The starting design was a 79-residue minibinder that laid its β-strands across helices and a loop of holo-[acyl-carrier-protein] synthase from Pelodictyon phaeoclathratiforme.

Target sequence: MEIGVDIVDLDRIEKAYNRYGVKFLQRFLSEEEITLCLQKPQVIASIAGRFAAKEAVVKALGTGFSSGVHWKSFAILNDKQGRPFVQPADAGCFPACGAIKISIAHDRHAAIATALIEWV

Starting binder sequence: PTPGEIEIFKKIALRLAQAKGEETRRRRGIRQPALVRLEEHPDFLIVDMFYEAAPGKEANLGFVIYDLKTQRATFFTPR

Here is the predicted structure of the unmutated complex.
Amino acid sequence: MEIGVDIVDLDRIEKAYNRYGVKFLQRFLSEEEITLCLQKPQVIASIAGRFAAKEAVVKALGTGFSSGVHWKSFAILNDKQGRPFVQPADAGCFPACGAIKISIAHDRHAAIATALIEWV
Amino acid sequence: PTPGEIEIFKKIALRLAQAKGEETRRRRGIRQPALVRLEEHPDFLIVDMFYEAAPGKEANLGFVIYDLKTQRATFFTPR
Repeated sequence: MEIGVDIVDLDRIEKAYNRYGVKFLQRFLSEEEITLCLQKPQVIASIAGRFAAKEAVVKALGTGFSSGVHWKSFAILNDKQGRPFVQPADAGCFPACGAIKISIAHDRHAAIATALIEWV
Repeated sequence: PTPGEIEIFKKIALRLAQAKGEETRRRRGIRQPALVRLEEHPDFLIVDMFYEAAPGKEANLGFVIYDLKTQRATFFTPR
């Protein structure tokens, strides 16, 4: 079982997005993720939460992999209840693990995400 | 900025990103050297930082945005 945590300053995300637009988002989000974030009531919090979640997942994977997983190897999407989940971009990018669980929270200053990876 | 100034700024952005990428990979216990790749836009430069985790497979270390108008670098790296 592996765990990762990350925290991201909303102000830094907001300044970068307002200044650099979609080119900034494309560094760490897929087109589907960008569409999802831009449809949310709190766009900046959604972007920051995904940044933190991707970092948390990468940290939880750690040195346990030689596969070169990075921010765009997977997407953070929402289920019918609005809960975030991890979708691999390519079946070969992630190991055969039982589940990758994530949780995202924010306040007016920061977004925090946790990732839990349980190996099968 | 003039074309000559832009080339100077590209070198600065690449050097900043190389140093930050090396710092980041060391903090994360990654033995592979940090690599950088610059993407030019009209008003800013983006430099992706990464390492080769396996032959032909890149893993991201973050990125740097260098603003051509303000001449300031902003770093987006894992904490």

Binder Phe63 and Phe76 lay against an aromatic patch around target Phe24, while binder Glu39 and Asp48 formed salt bridges with target Arg27. Every structure and every gain or loss in binding described here was computed, and none was checked by experiment.

The first mutant carried Phe76→Trp/Pro78→Arg. Phe76, on the binder's fourth strand, touched target Arg12, Ala16, Phe24 and Phe51, and Pro78, in its tail, rested on target Glu55. The mutant ranked far higher than the start and became the current lead. Trp76 kept the old partners and added target Ile13, while Arg78 reached target Val58 and Trp71 and hydrogen-bonded to the Val69 backbone. The larger side chains probably filled the site better, though their contributions were not separated.

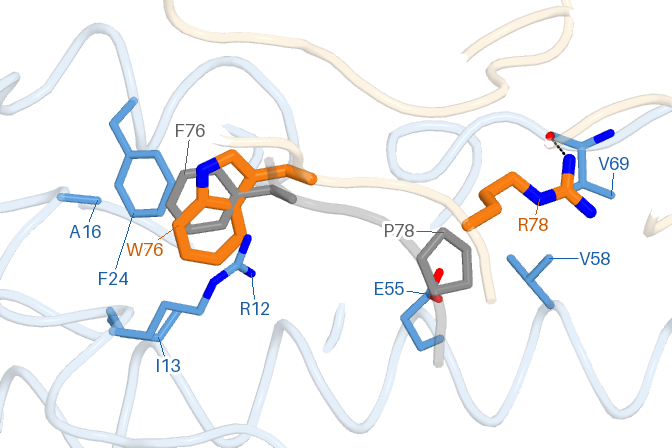
Phe76→Trp/Pro78→Arg near target Ile13, Phe24, Val58 and Val69, with old side chains gray, new ones orange and target residues blue. Here and below, any dashes link polar atoms that lie close in one sampled model; some don't hold up in repeat predictions, and the text doesn't count them.

Asn60→Thr/Ile65→Thr altered the third strand. Asn60 lay against target His70 and Trp71, bonding to the latter's backbone, and Ile65 touched target Tyr20. The pair was predicted to be very harmful. No reliable placement of the binder emerged, so contacts could not explain why.

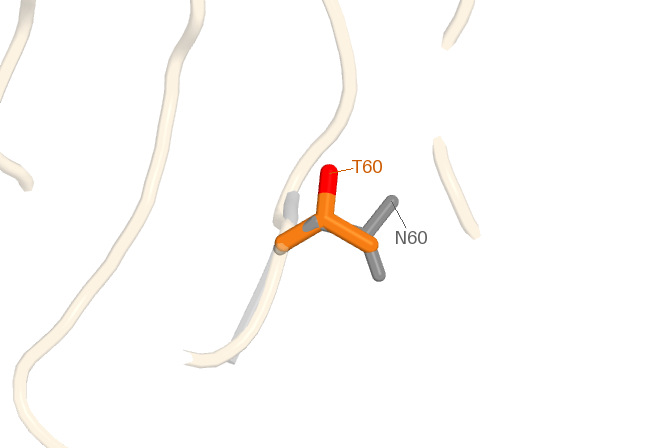
Asn60→Thr, with the previous binder superimposed on the new pose.

On the second strand, Ile46→Tyr/Ala53→Tyr replaced an isoleucine resting on target Lys23 and Arg27 and an alanine grazing target Ser67 and Gly68. This mutant ranked far lower than the current lead. Tyr53 bonded to the backbone of both loop residues, but Tyr46 kept only Arg27, and the salt bridge from binder Asp48 disappeared. The added bulk may have unsettled the sheet's fit.

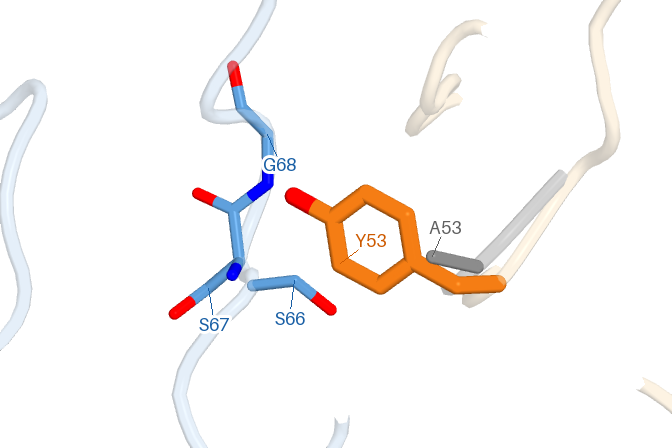
Ala53→Tyr beside target Ser66, Ser67 and Gly68, with the previous binder overlaid on the new pose.

Phe44→Tyr/Asn60→Val changed a second-strand ring touching target Tyr20 and Lys23, along with the asparagine at target His70 and Trp71. The combination was predicted to be harmless but was not kept. Tyr44 retained only Tyr20, while Val60 held both partners without the hydrogen bond, suggesting that nonpolar contact could substitute for it.

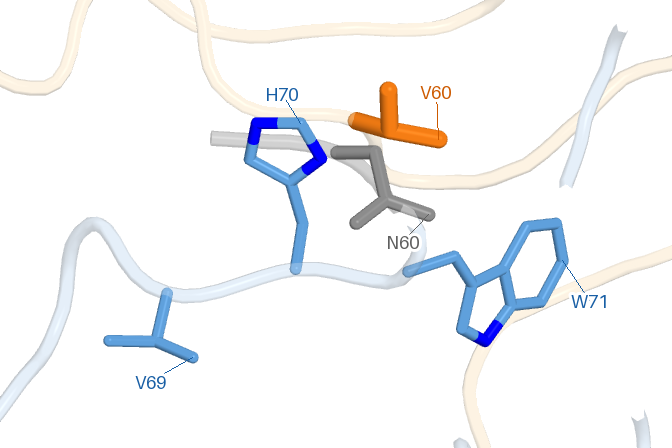
Asn60→Val beside target Val69, His70 and Trp71.

Asn60→Ser/Phe75→Tyr shortened the same asparagine and changed a fourth-strand residue whose backbone bonded to target Arg12. The result ranked lower. Tyr75 preserved its bond, whereas Ser60 hydrogen-bonded to target Trp71 but no longer nestled against it or His70. Serine may have been too small to cover this loop.

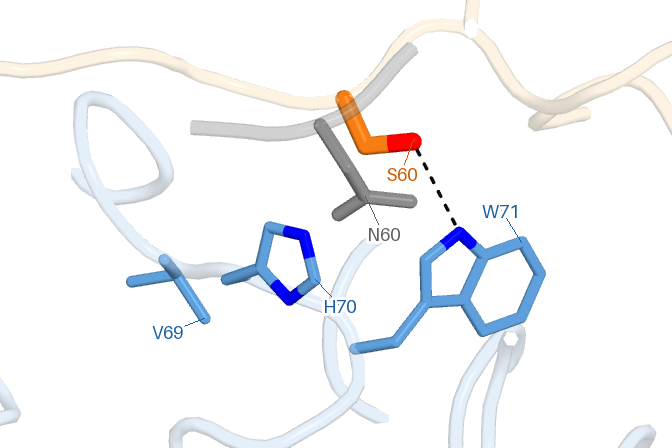
Asn60→Ser with target Val69, His70 and Trp71.

In Arg28→Phe/Asn60→Phe, rings replaced a helix arginine that skimmed target Val58 and Thr63 and the asparagine on the target loop. The ranking was essentially unchanged, and the current lead stayed. Phe28 remained peripheral, while Phe60 touched target Arg27, His70 and Trp71. Binder Arg78 lost contact with target Val58 and Trp71, perhaps offsetting any gain.

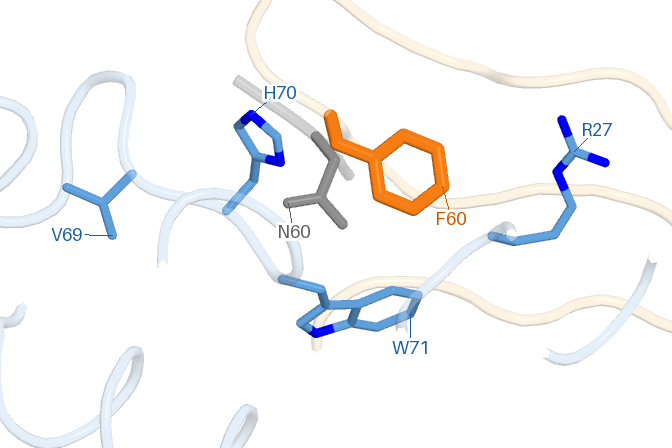
Asn60→Phe among target Arg27, His70 and Trp71.

Ala53→Ser/Trp76→Phe edited the alanine near target Ser67 and Gly68 and the tryptophan lying among target Ile13, Phe24 and their neighbours. Together they were predicted to be harmful. Ser53 gained hydrogen bonds to the loop, but Phe76 fell short of Ile13. This was consistent with a preference for the larger indole ring, although the serine could also have contributed.

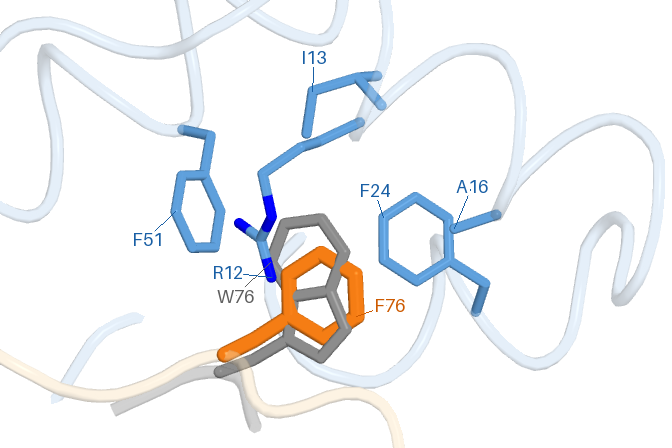
Trp76→Phe among target Arg12, Ile13, Ala16, Phe24 and Phe51.

Asp43→Gln/Arg78→Val removed a loop aspartate that brushed target Arg19 and the arginine spanning target Val58, Val69 and Trp71. It ranked lower, though with some doubt. Gln43 found no stable partner, and Val78 touched only Trp71. Valine probably lacked the necessary reach, and its side chain could offer no hydrogen bond.

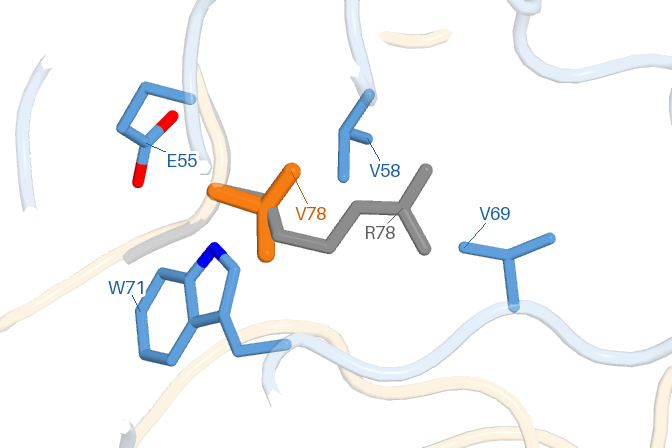
Arg78→Val near target Glu55, Val58, Val69 and Trp71.

Phe44→Ile/Asp48→Tyr exchanged the ring on target Tyr20 and Lys23 and the second-strand acid paired with target Arg27. The predicted harm was large. The binder could not be placed with confidence, so the loss of aromatic contact or charge pairing remained only a possible cause.

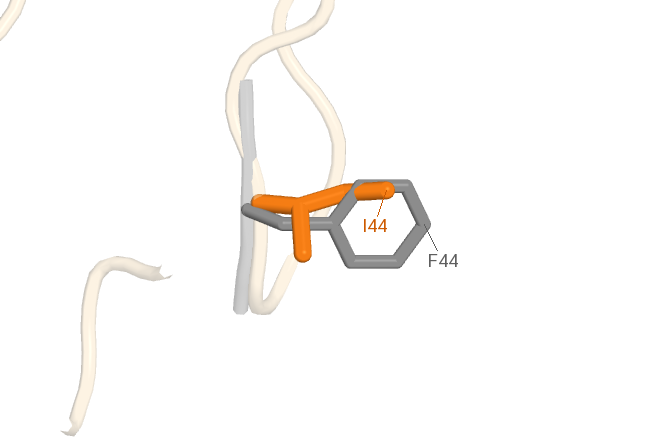
Phe44→Ile, with the previous binder superimposed on the new pose.

Ala59→Ser/Asn60→Ala changed third-strand neighbours, the first touching target Gly68 and the second target His70 and Trp71. The mutant ranked lower than the current lead. Both new residues bonded to the backbone of target Val69, and Ala60 still touched His70 and Trp71. A lone methyl group may have offered too little surface to replace the asparagine and its bond.

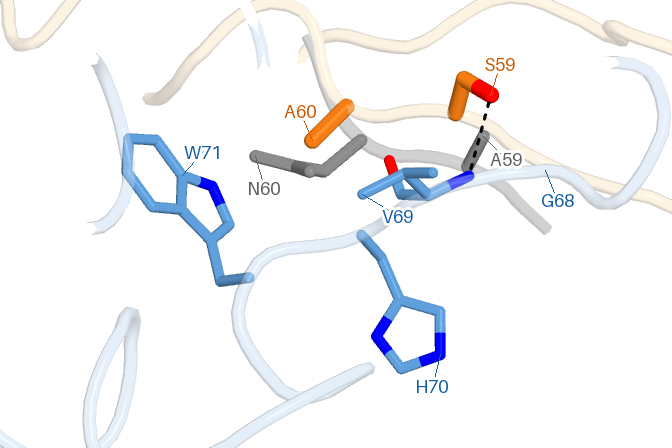
Ala59→Ser/Asn60→Ala along target Gly68, Val69, His70 and Trp71.

Also on the third strand, Lys57→Ser/Gly62→Leu replaced residues that only grazed target Gly92 and Trp71, respectively. These edits were predicted to be very harmful. Neither new residue made much contact, but binder Arg78 left target Val58 and Trp71, and binder Arg79 lost its salt bridge to target Asp6. Leucine might have crowded the tail, though the edited residues' own contacts gave no explanation.

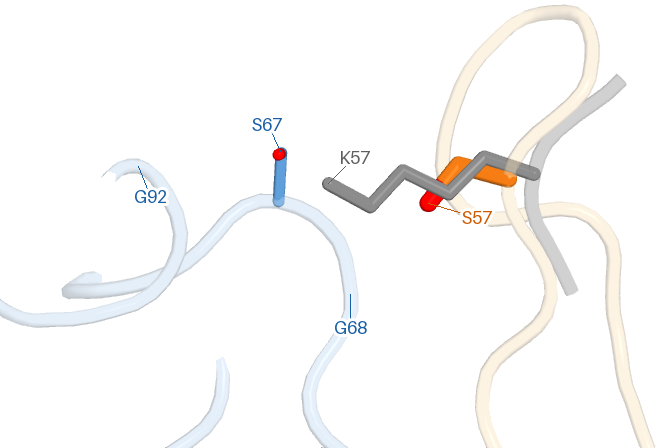
Lys57→Ser with target Ser67, Gly68 and Gly92.

Asp48→Glu/Arg78→Met lengthened the acid facing target Arg27 and replaced the arginine at target Val58, Val69 and Trp71. This mutant ranked about level with the current lead and was not adopted. Glu48 maintained the salt bridge, and Met78 lay against target Val58, Phe65, His70 and Trp71. Length therefore seemed to matter more than charge at binder position 78.

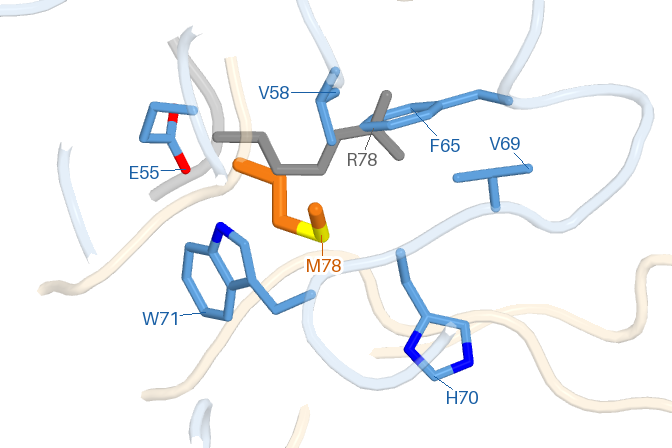
Arg78→Met among target Val58, Phe65, His70 and Trp71.

Ala59→Thr/Asn60→Ala returned to the pair lying along target Gly68, His70 and Trp71. It was predicted to be harmful. Thr59 bonded to the Gly68 backbone, but Ala60 kept only Trp71, which binder Phe63 no longer touched. Again, a small residue at position 60 may have left the loop poorly covered.

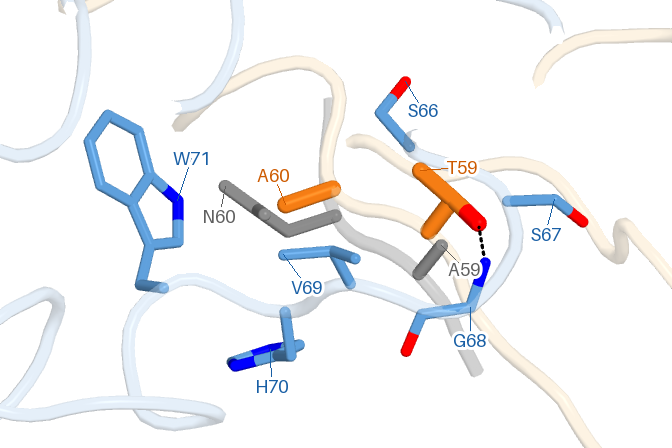
Ala59→Thr/Asn60→Ala beside the target loop from Ser66 to Trp71.

Asn60→Ile/Thr77→Val replaced the asparagine at target His70 and Trp71 and a fourth-strand threonine in slight contact with target Glu55 and Trp71. The mutant ranked higher and became the current lead. Ile60 gave up the hydrogen bond but extended its contacts to target Lys72, and binder Ala59 gained target His70. Broader nonpolar coverage of the loop was a plausible reason. Val77 stayed marginal to the interface, although valine suits β-strands and may also have helped.

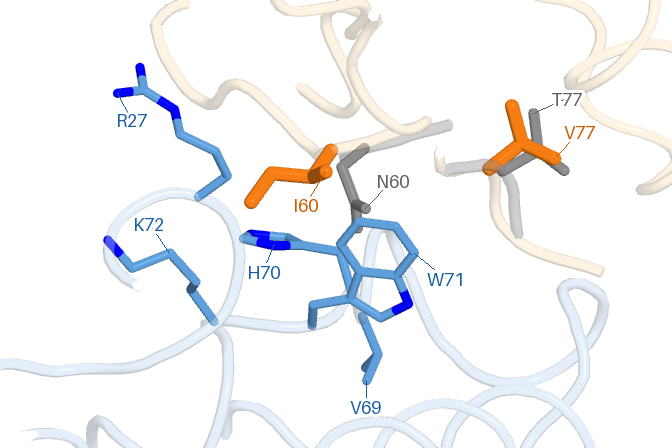
Asn60→Ile/Thr77→Val with target Arg27, His70, Trp71 and Lys72.

Arg28→Leu/Arg79→Gln removed two positive charges. Arg28 skimmed target Lys59 and Thr63. The terminal Arg79 paired with target Asp6 and hydrogen-bonded to Ile7 and Glu55, but sat near the target's positive Arg12 and Lys59. The edits were predicted to be helpful, and both joined the current lead. Gln79 kept the backbone bond to Glu55 and settled against Lys59, while Leu28 hardly met the target. Relief of repulsion may have outweighed the lost salt bridge.

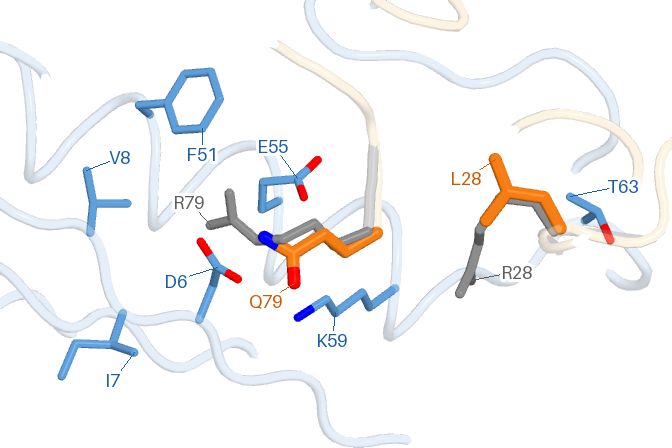
Arg28→Leu/Arg79→Gln near target Asp6, Ile7, Glu55, Lys59 and Thr63.

Phe44→His/Ala59→Ser put more polar residues in place of the ring on target Tyr20 and Lys23 and the alanine on target Gly68 and His70. The result ranked far lower. His44 kept only Tyr20, Ser59 bonded to the backbone of target Val69, and binder Ile60 lost target Lys72. The smaller imidazole may have covered Tyr20 and the lysine's hydrocarbon stem poorly.

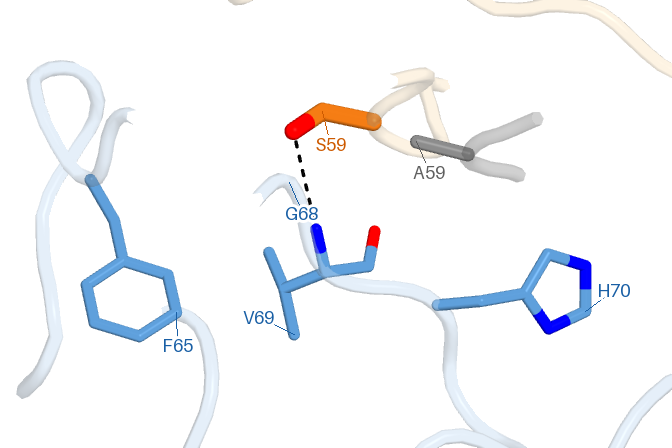
Ala59→Ser near target Phe65, Gly68, Val69 and His70.

Ala59→Ser/Phe75→Tyr combined the same edit at target Gly68 and His70 with one at the residue backbone-bonded to target Arg12. This pairing was predicted to be harmless, leaving the current lead in place. Ser59 touched Gly68 and bonded to its backbone, and Tyr75 kept the bond to Arg12. Their tolerance here suggested that His44 and Ser60, their partners in earlier mutants, had been the liabilities.

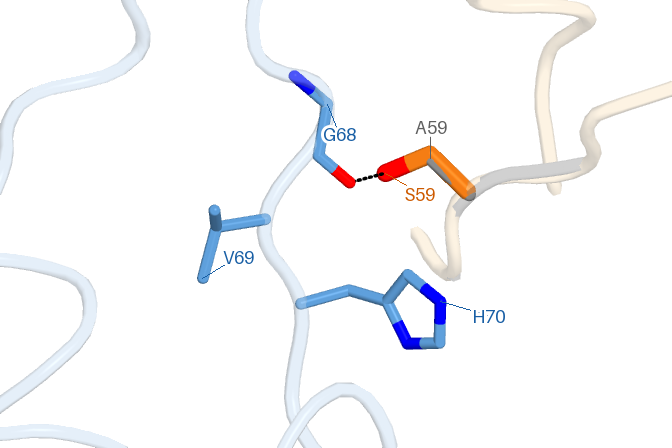
Ala59→Ser beside target Gly68, Val69 and His70.

The best design overall carried Arg28→Leu/Asn60→Ile/Phe76→Trp/Thr77→Val/Pro78→Arg/Arg79→Gln. It ranked far higher than the start, and its interface was predicted with confidence.

Final binder sequence: PTPGEIEIFKKIALRLAQAKGEETRRRLGIRQPALVRLEEHPDFLIVDMFYEAAPGKEAILGFVIYDLKTQRATFWVRQ

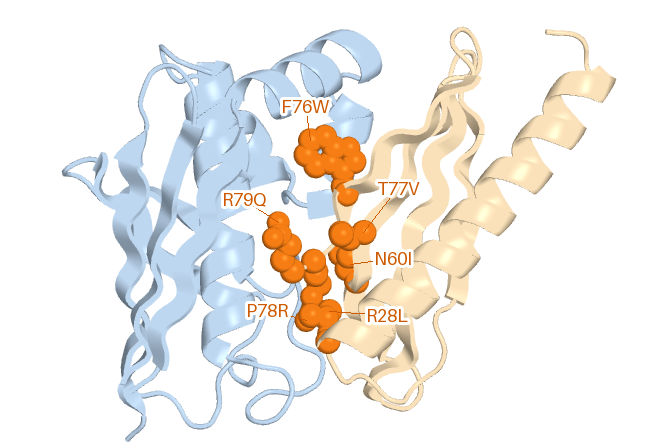
The final complex, with the target pale blue, the binder pale orange and side chains that differ from the start as orange spheres.

Against this target, the predictions favored an aromatic core, with binder Phe63 on target Phe24, Phe28 and Trp71 and binder Trp76 reaching target Ile13. They also favored a substantial nonpolar side chain such as isoleucine at binder position 60, a long one such as arginine or methionine at 78, and neutral residues at 28 and 79, the latter facing positive target charges. Along the helical face, the better designs kept phenylalanine or tyrosine at binder position 44, isoleucines at 46 and 65, and acids at 39, 48 and 67 to meet target Arg27 and Arg19. Because edits came in pairs, individual blame remained tentative, but the predictions argued against alanine or serine at binder position 60, a short residue at 78, added bulk at 46, 53 or 62, and giving up the benzene ring at 44, the acid at 48 or the hydrophobic side chain at 65.